Q: The target is troponin C from Orchesella cincta: MEFKVRKESQTLMEKTFNTYERRGCVRTYQLGSMLKAMRPDLNIEQTQLEAIAAEFDTSREGKFDLDTFNKIAIRFLVKQARRESDSFIHKHEIYLSDFADN

The starting minibinder is: QTRTVEFKGVEAILIPLKDGYSLVKFPEKDDNGNPVYYSLVFDKNGKAIMRERAEDNLLFFFEIIQ

A model of the two together, with the target as the first chain:
Amino acid sequence: MEFKVRKESQTLMEKTFNTYERRGCVRTYQLGSMLKAMRPDLNIEQTQLEAIAAEFDTSREGKFDLDTFNKIAIRFLVKQARRESDSFIHKHEIYLSDFADN
Amino acid sequence: QTRTVEFKGVEAILIPLKDGYSLVKFPEKDDNGNPVYYSLVFDKNGKAIMRERAEDNLLFFFEIIQ
Repeated sequence: MEFKVRKESQTLMEKTFNTYERRGCVRTYQLGSMLKAMRPDLNIEQTQLEAIAAEFDTSREGKFDLDTFNKIAIRFLVKQARRESDSFIHKHEIYLSDFADN
Repeated sequence: QTRTVEFKGVEAILIPLKDGYSLVKFPEKDDNGNPVYYSLVFDKNGKAIMRERAEDNLLFFFEIIQ
């Protein structure tokens, strides 16, 4: 199973980045607010977000251009969605055979 | 191949996907306004392996299954 970012999501990430960037970059401390602006419904775990961002901080400057911000945001949002999905799936064991044809 | 199915009194749409996967799409709420599953992905053995909700806004999850 392979994932791609829809164009609507790409547009939102770029719009959010453009709101927060300075000299083409955003800083680690801004990432939580940026993700919250994109997804107000999420509880953003700051330590998890910072750990993910650190994986992409090759210069160790805590600065991220648009492309790198996109990668951080995608990694975080996918991980959050998978965690919530896995929790639901393990709690509710559902099979296609549980559905009746109409 | 797309067809209507029912789960616990809720009507849903089954969409066959490649490699034996299936997608079942629910309305967002039932007739009483109670929330229901938005989408479930089933593997080739018929077991649910993923749920996608509209508020998760991970629209890209299903572009690669179809």

A: All structures and binding outcomes here are computed, not measured.

Q: Do K47E, M50R, E55N and E63R make the binder bind better?

A: No, predicted binding is far worse. Binder Lys47, Met50 and Glu63 originally touch target Tyr95, Phe3 and Arg6, respectively. Arginine may suit neither the Phe3 ring nor the positive Arg6, but the variant has no reliable placement to confirm this.

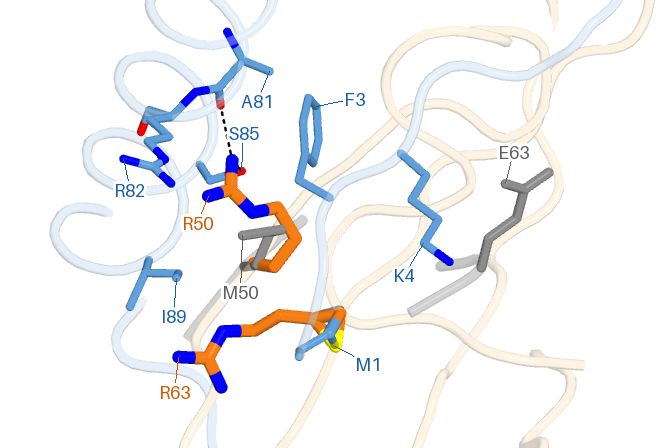
Binder swaps M50R and E63R near target Phe3, Lys4 and Arg82, with old side chains gray, new ones orange and target residues blue. The close-ups each come from a single predicted structure, whose polar contacts are dashed; the text counts only contacts that most of the models share.

Q: Would you expect F7W, M50F and L58N to destabilise the complex?

A: No, it is likely stabilised, and this becomes the baseline. Binder Phe50 extends beyond target Phe3 to Met1, Ala81, Arg82 and Ser85, so its ring may fill that surface better than methionine. Binder Trp7 keeps target Asp98 and Phe99 but loses Ile94. No swap can be credited alone.

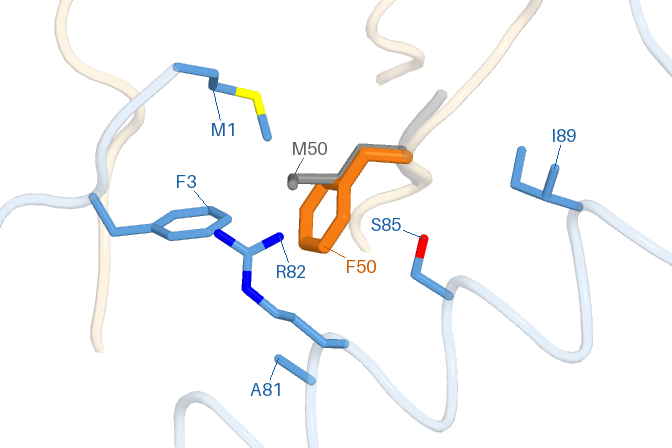
Binder swap M50F among target Met1, Phe3, Ala81, Arg82 and Ser85.

Q: Give me a call on E6D, L40F, F62N and E63D: keep, cut, or indifferent?

A: Cut; predicted binding worsens sharply, with no dependable pose. In the baseline, binder Phe62 nestles against target Phe3, Val5, Leu77 and Val78, a hydrophobic patch that probably suits asparagine poorly.

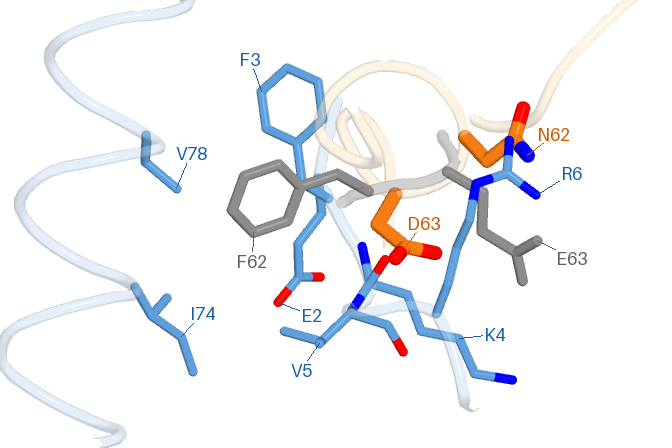
Binder swaps F62N and E63D, overlaid on the baseline pose, near target Phe3, Lys4 and Val78.

Q: Does the T4K, L59G, F61D variant retain, exceed or fall short of baseline binding?

A: It falls far short in the prediction. Binder Asp61 forms a salt bridge with target Arg39 but gives up the ring's packing on target Met13 and Met38. Glycine may also loosen the binder's loop, so the cause is uncertain.

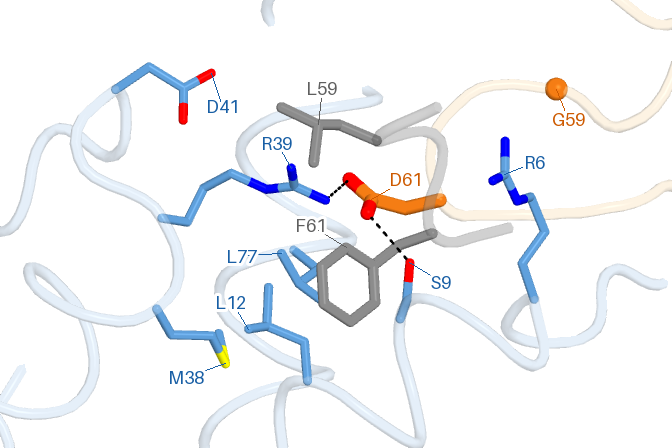
Binder swaps F61D and L59G near target Arg6, Ser9, Arg39 and Leu77.

Q: Do V5I, L14A and G46T improve binding?

A: No, modelled binding is worse. Binder Ala14 no longer reaches target Leu96, and binder Thr46 loses glycine's backbone hydrogen bond to that same residue. The binder shifts, and its Arg3 parts from target Asp101.

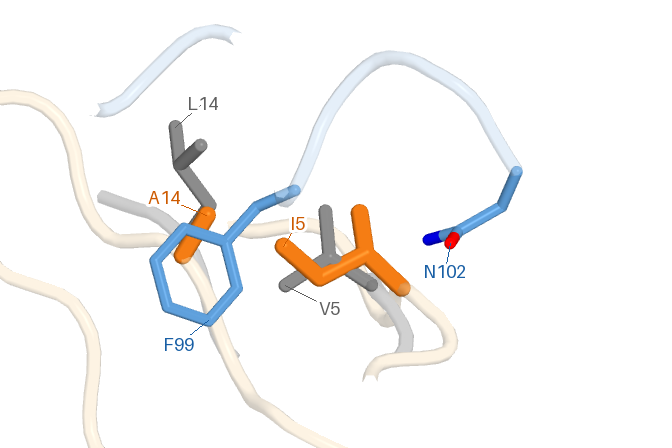
Binder swaps V5I and L14A near target Phe99 and Asn102, with the old binder overlaid on the new pose.

Q: Would F26A, V41L, F42H and L59D destabilise the complex?

A: Yes, severely, according to the prediction, which finds no convincing arrangement. Binder Phe26 and Phe42 both meet target Phe99 in the baseline, and the latter also covers target Ile94, Tyr95 and Leu96. Smaller or more polar replacements plausibly undermine this cluster.

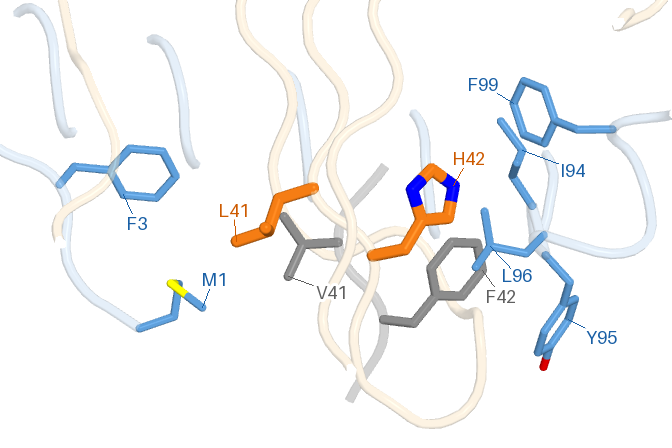
Binder swaps F42H and V41L near target Met1, Ile94, Leu96 and Phe99.

Q: What is your call on V24I, K47I, F62Q and E63D?

A: Cut; computed binding worsens. Binder Gln62 leaves the hydrophobic patch, binder Asp63 loses the salt bridges to target Lys4 and Arg6, and the pose moves. A new contact from binder Ile24 to target Leu96 apparently cannot compensate.

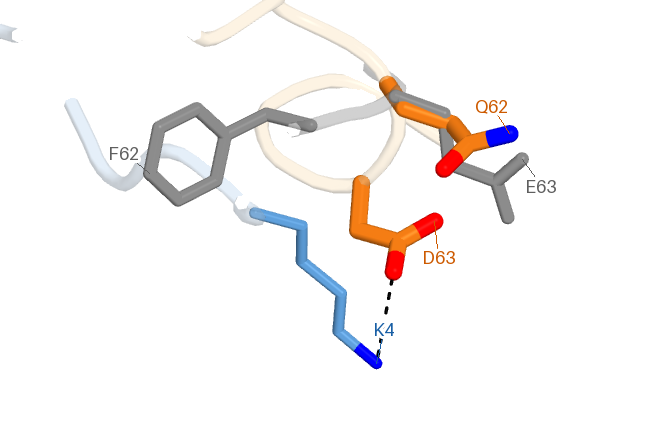
Binder swaps F62Q and E63D near target Lys4, with the old binder overlaid on the new pose.

Q: Does the V5N, F61D, E63Q variant match, exceed or trail the baseline?

A: It is predicted to trail by far, with no trustworthy pose. The swaps remove hydrophobic side chains facing target Phe99 and Leu77, plus the charge paired with target Lys4 and Arg6. Any of these losses could matter.

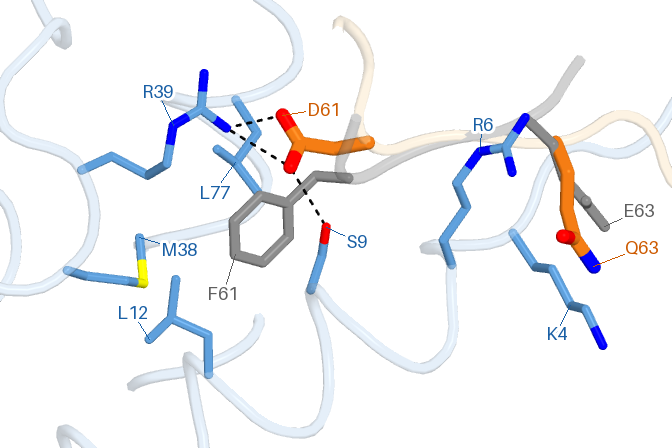
Binder swaps F61D and E63Q near target Lys4, Arg6, Arg39 and Leu77.

Q: Do T4K, W7F and L59G give better binding?

A: No, it is expected to be worse. Binder Lys4 loses the backbone hydrogen bond to target Asn102. Binder Phe7 touches target Asp98 and Phe99 just as tryptophan does, so its contacts reveal little about the decline.

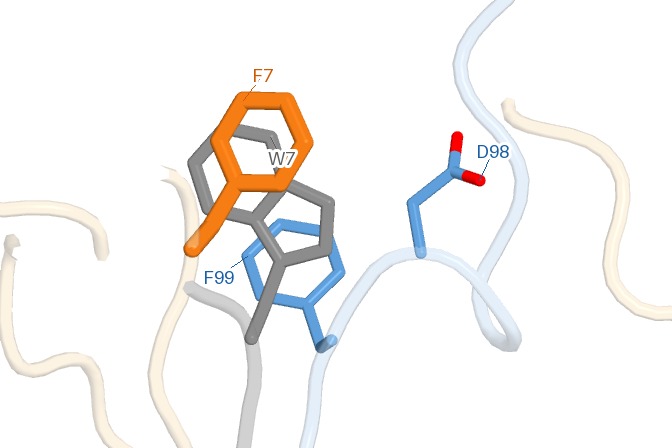
Binder swap W7F beside target Asp98 and Phe99.

Q: Would you expect V5A, L14K, F62W and E63D to destabilise the complex?

A: Yes, it is likely destabilised. Binder Trp62 loses target Phe3, suggesting that a larger ring fits less well. Binder Asp63 keeps its backbone bond to target Lys4 but makes no salt bridges, perhaps being too short. Binder Lys14 does gain one with target Asp101.

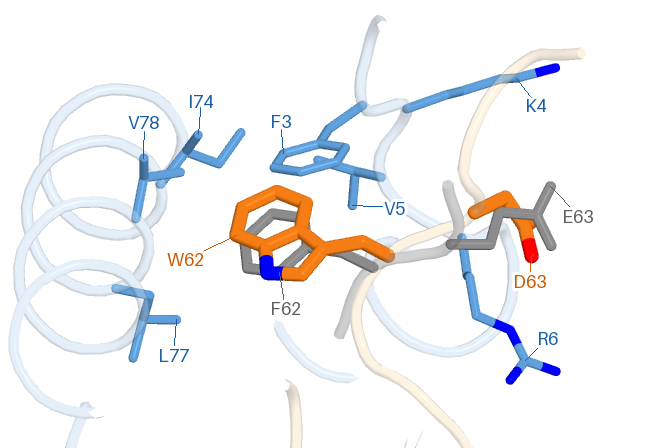
Binder swaps F62W and E63D near target Phe3, Lys4, Arg6 and Leu77.

Q: Keep, cut, or indifferent on E6K, W7F and R51Y?

A: Cut; predicted binding drops steeply. Binder Tyr51 still meets target Ser85 and Phe88, and the other swapped positions keep their partners too. Binder Tyr37 and Leu40 lose target Ile94, but the contacts hardly explain so large a drop.

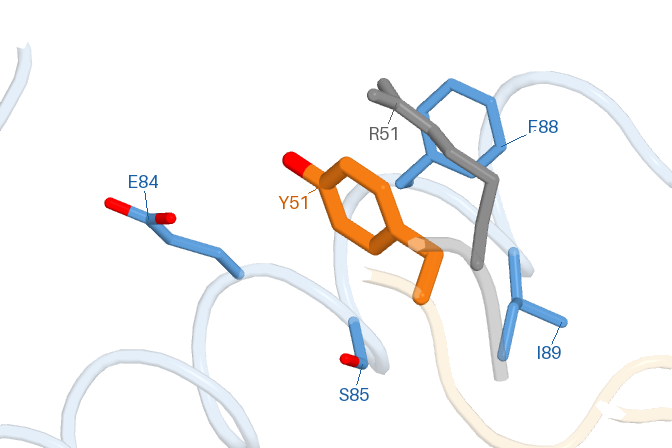
Binder swap R51Y beside target Glu84, Ser85, Phe88 and Ile89.

Q: Determine how the S22P, R51E, R53H, F62L variant compares with the baseline.

A: Its computed binding falls far short. Binder Leu62 holds target Phe3 and Val5 but misses Leu77 and Val78, while binder His53 loses the salt bridge to target Asp41. Proline may also distort the binder's third strand.

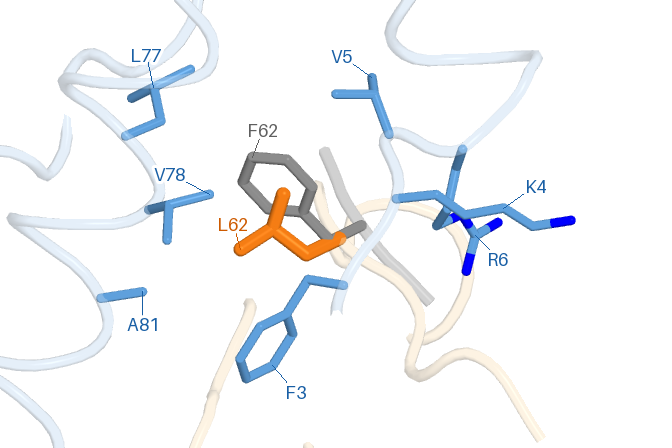
Binder swap F62L among target Phe3, Val5, Leu77 and Val78.

Q: Do Y37L, G46Y and F61M strengthen binding?

A: No, they are predicted to weaken it. Binder Leu37 loses tyrosine's contacts with target Phe88 and Ile94. Binder Met61 keeps its backbone bond to target Arg6, but its packing shrinks to target Leu77.

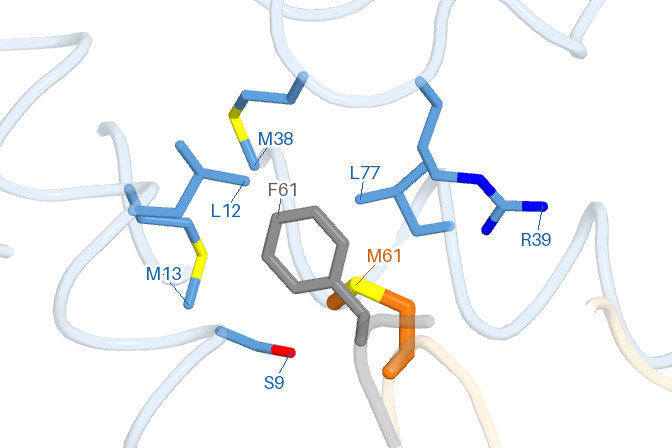
Binder swap F61M near target Ser9, Met13, Met38 and Leu77.

Q: Would E11F, A48L and R51V destabilise the complex?

A: No, it is likely stabilised, making this the new baseline. Binder Leu48 trades target Ile94 for Ser85, Phe88 and Ile89, while binder Val51 rests against target Glu84, Ser85 and Phe88. Aliphatic side chains seem to suit this helix face, though the swaps are not separated.

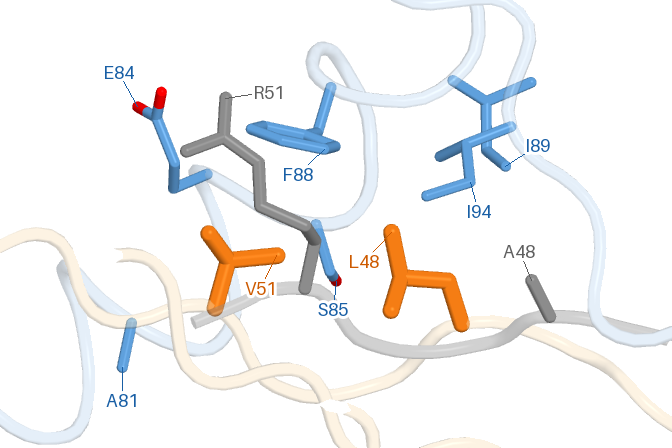
Binder swaps R51V and A48L beside target Ser85, Phe88 and Ile89.

Q: Give me a call on E6K, F61D, I64P and I65V.

A: Keep; predicted binding improves, and this becomes the baseline. Binder Asp61 exchanges hydrophobic packing for a salt bridge with target Arg39. Binder Lys6 restores a backbone bond to target Ala100, and binder Pro64 meets target Phe3. E6K and F61D also appear in losing variants, so their value may depend on the accompanying residues.

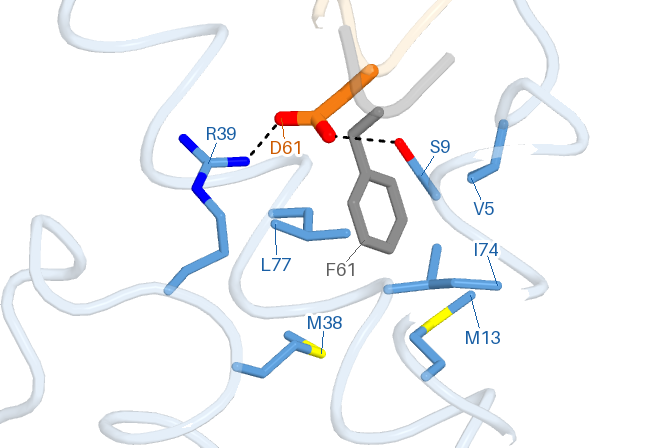
Binder swap F61D near target Ser9, Met13, Arg39 and Leu77.

Q: Does the S22K, V41I, N45D variant retain, exceed or fall short of that baseline?

A: It falls far short in modelled binding. Binder Lys22 loses serine's contact with target Leu96, perhaps because a long, charged side chain fits poorly there. Binder Ile41 adds target Met1, but binder Trp7 loses target Ile94.

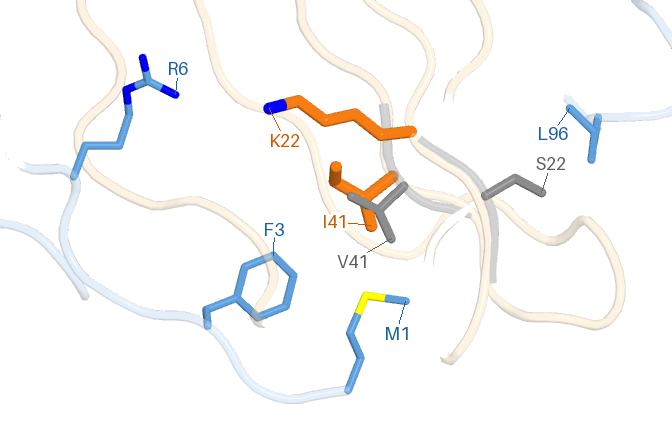
Binder swaps V41I and S22K near target Met1, Phe3 and Leu96.

Q: Do Y21F, V51K, N58R and E63S make it bind better?

A: No, predicted binding is much worse. Binder Lys51 loses packing on target Ser85 and Ile89, and binder Ser63 lets go of target Lys4 and Arg6. Binder Arg58 also brings a potentially repulsive charge near target Arg6.

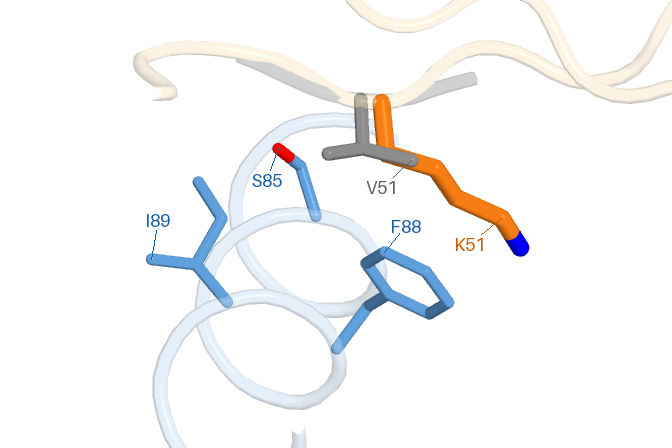
Binder swap V51K beside target Ser85, Phe88 and Ile89.

Q: Which design comes out best overall?

A: The one carrying E6K, F7W, E11F, A48L, M50F, R51V, L58N, F61D, I64P and I65V. It has a confidently modelled interface and is predicted to bind far better than the start: QTRTVKWKGVFAILIPLKDGYSLVKFPEKDDNGNPVYYSLVFDKNGKLIFVERAEDNNLFDFEPVQ

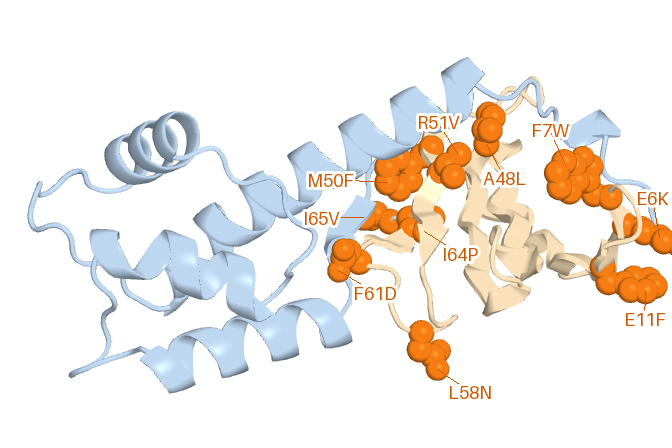
The final complex, with the target pale blue, the binder pale orange and side chains that differ from the start as orange spheres.

Q: What does this target want from a binder?

A: The predictions favor hydrophobic cover in three areas. Binder Trp7, Phe26 and Phe42 gather around target Phe99. Binder Phe50, Leu48 and Val51 line the target helix from Ala81 to Ile89. Binder Phe62 covers target Val5, Leu77 and Val78.

They also favor backbone hydrogen bonds from binder positions 61, 63 and 65 to target Arg6, Lys4 and Glu2, with binder Glu63 pairing its charge with target Lys4. Binder position 61 can pack as phenylalanine or, in the final context, reach target Arg39 as aspartate.

On the binder, the predictions argue against replacing Phe62 or Glu63, thinning the aromatic cluster, or putting charge or tyrosine at 51, or lysine or proline at 22. Since every variant combines swaps, each preference remains an inference.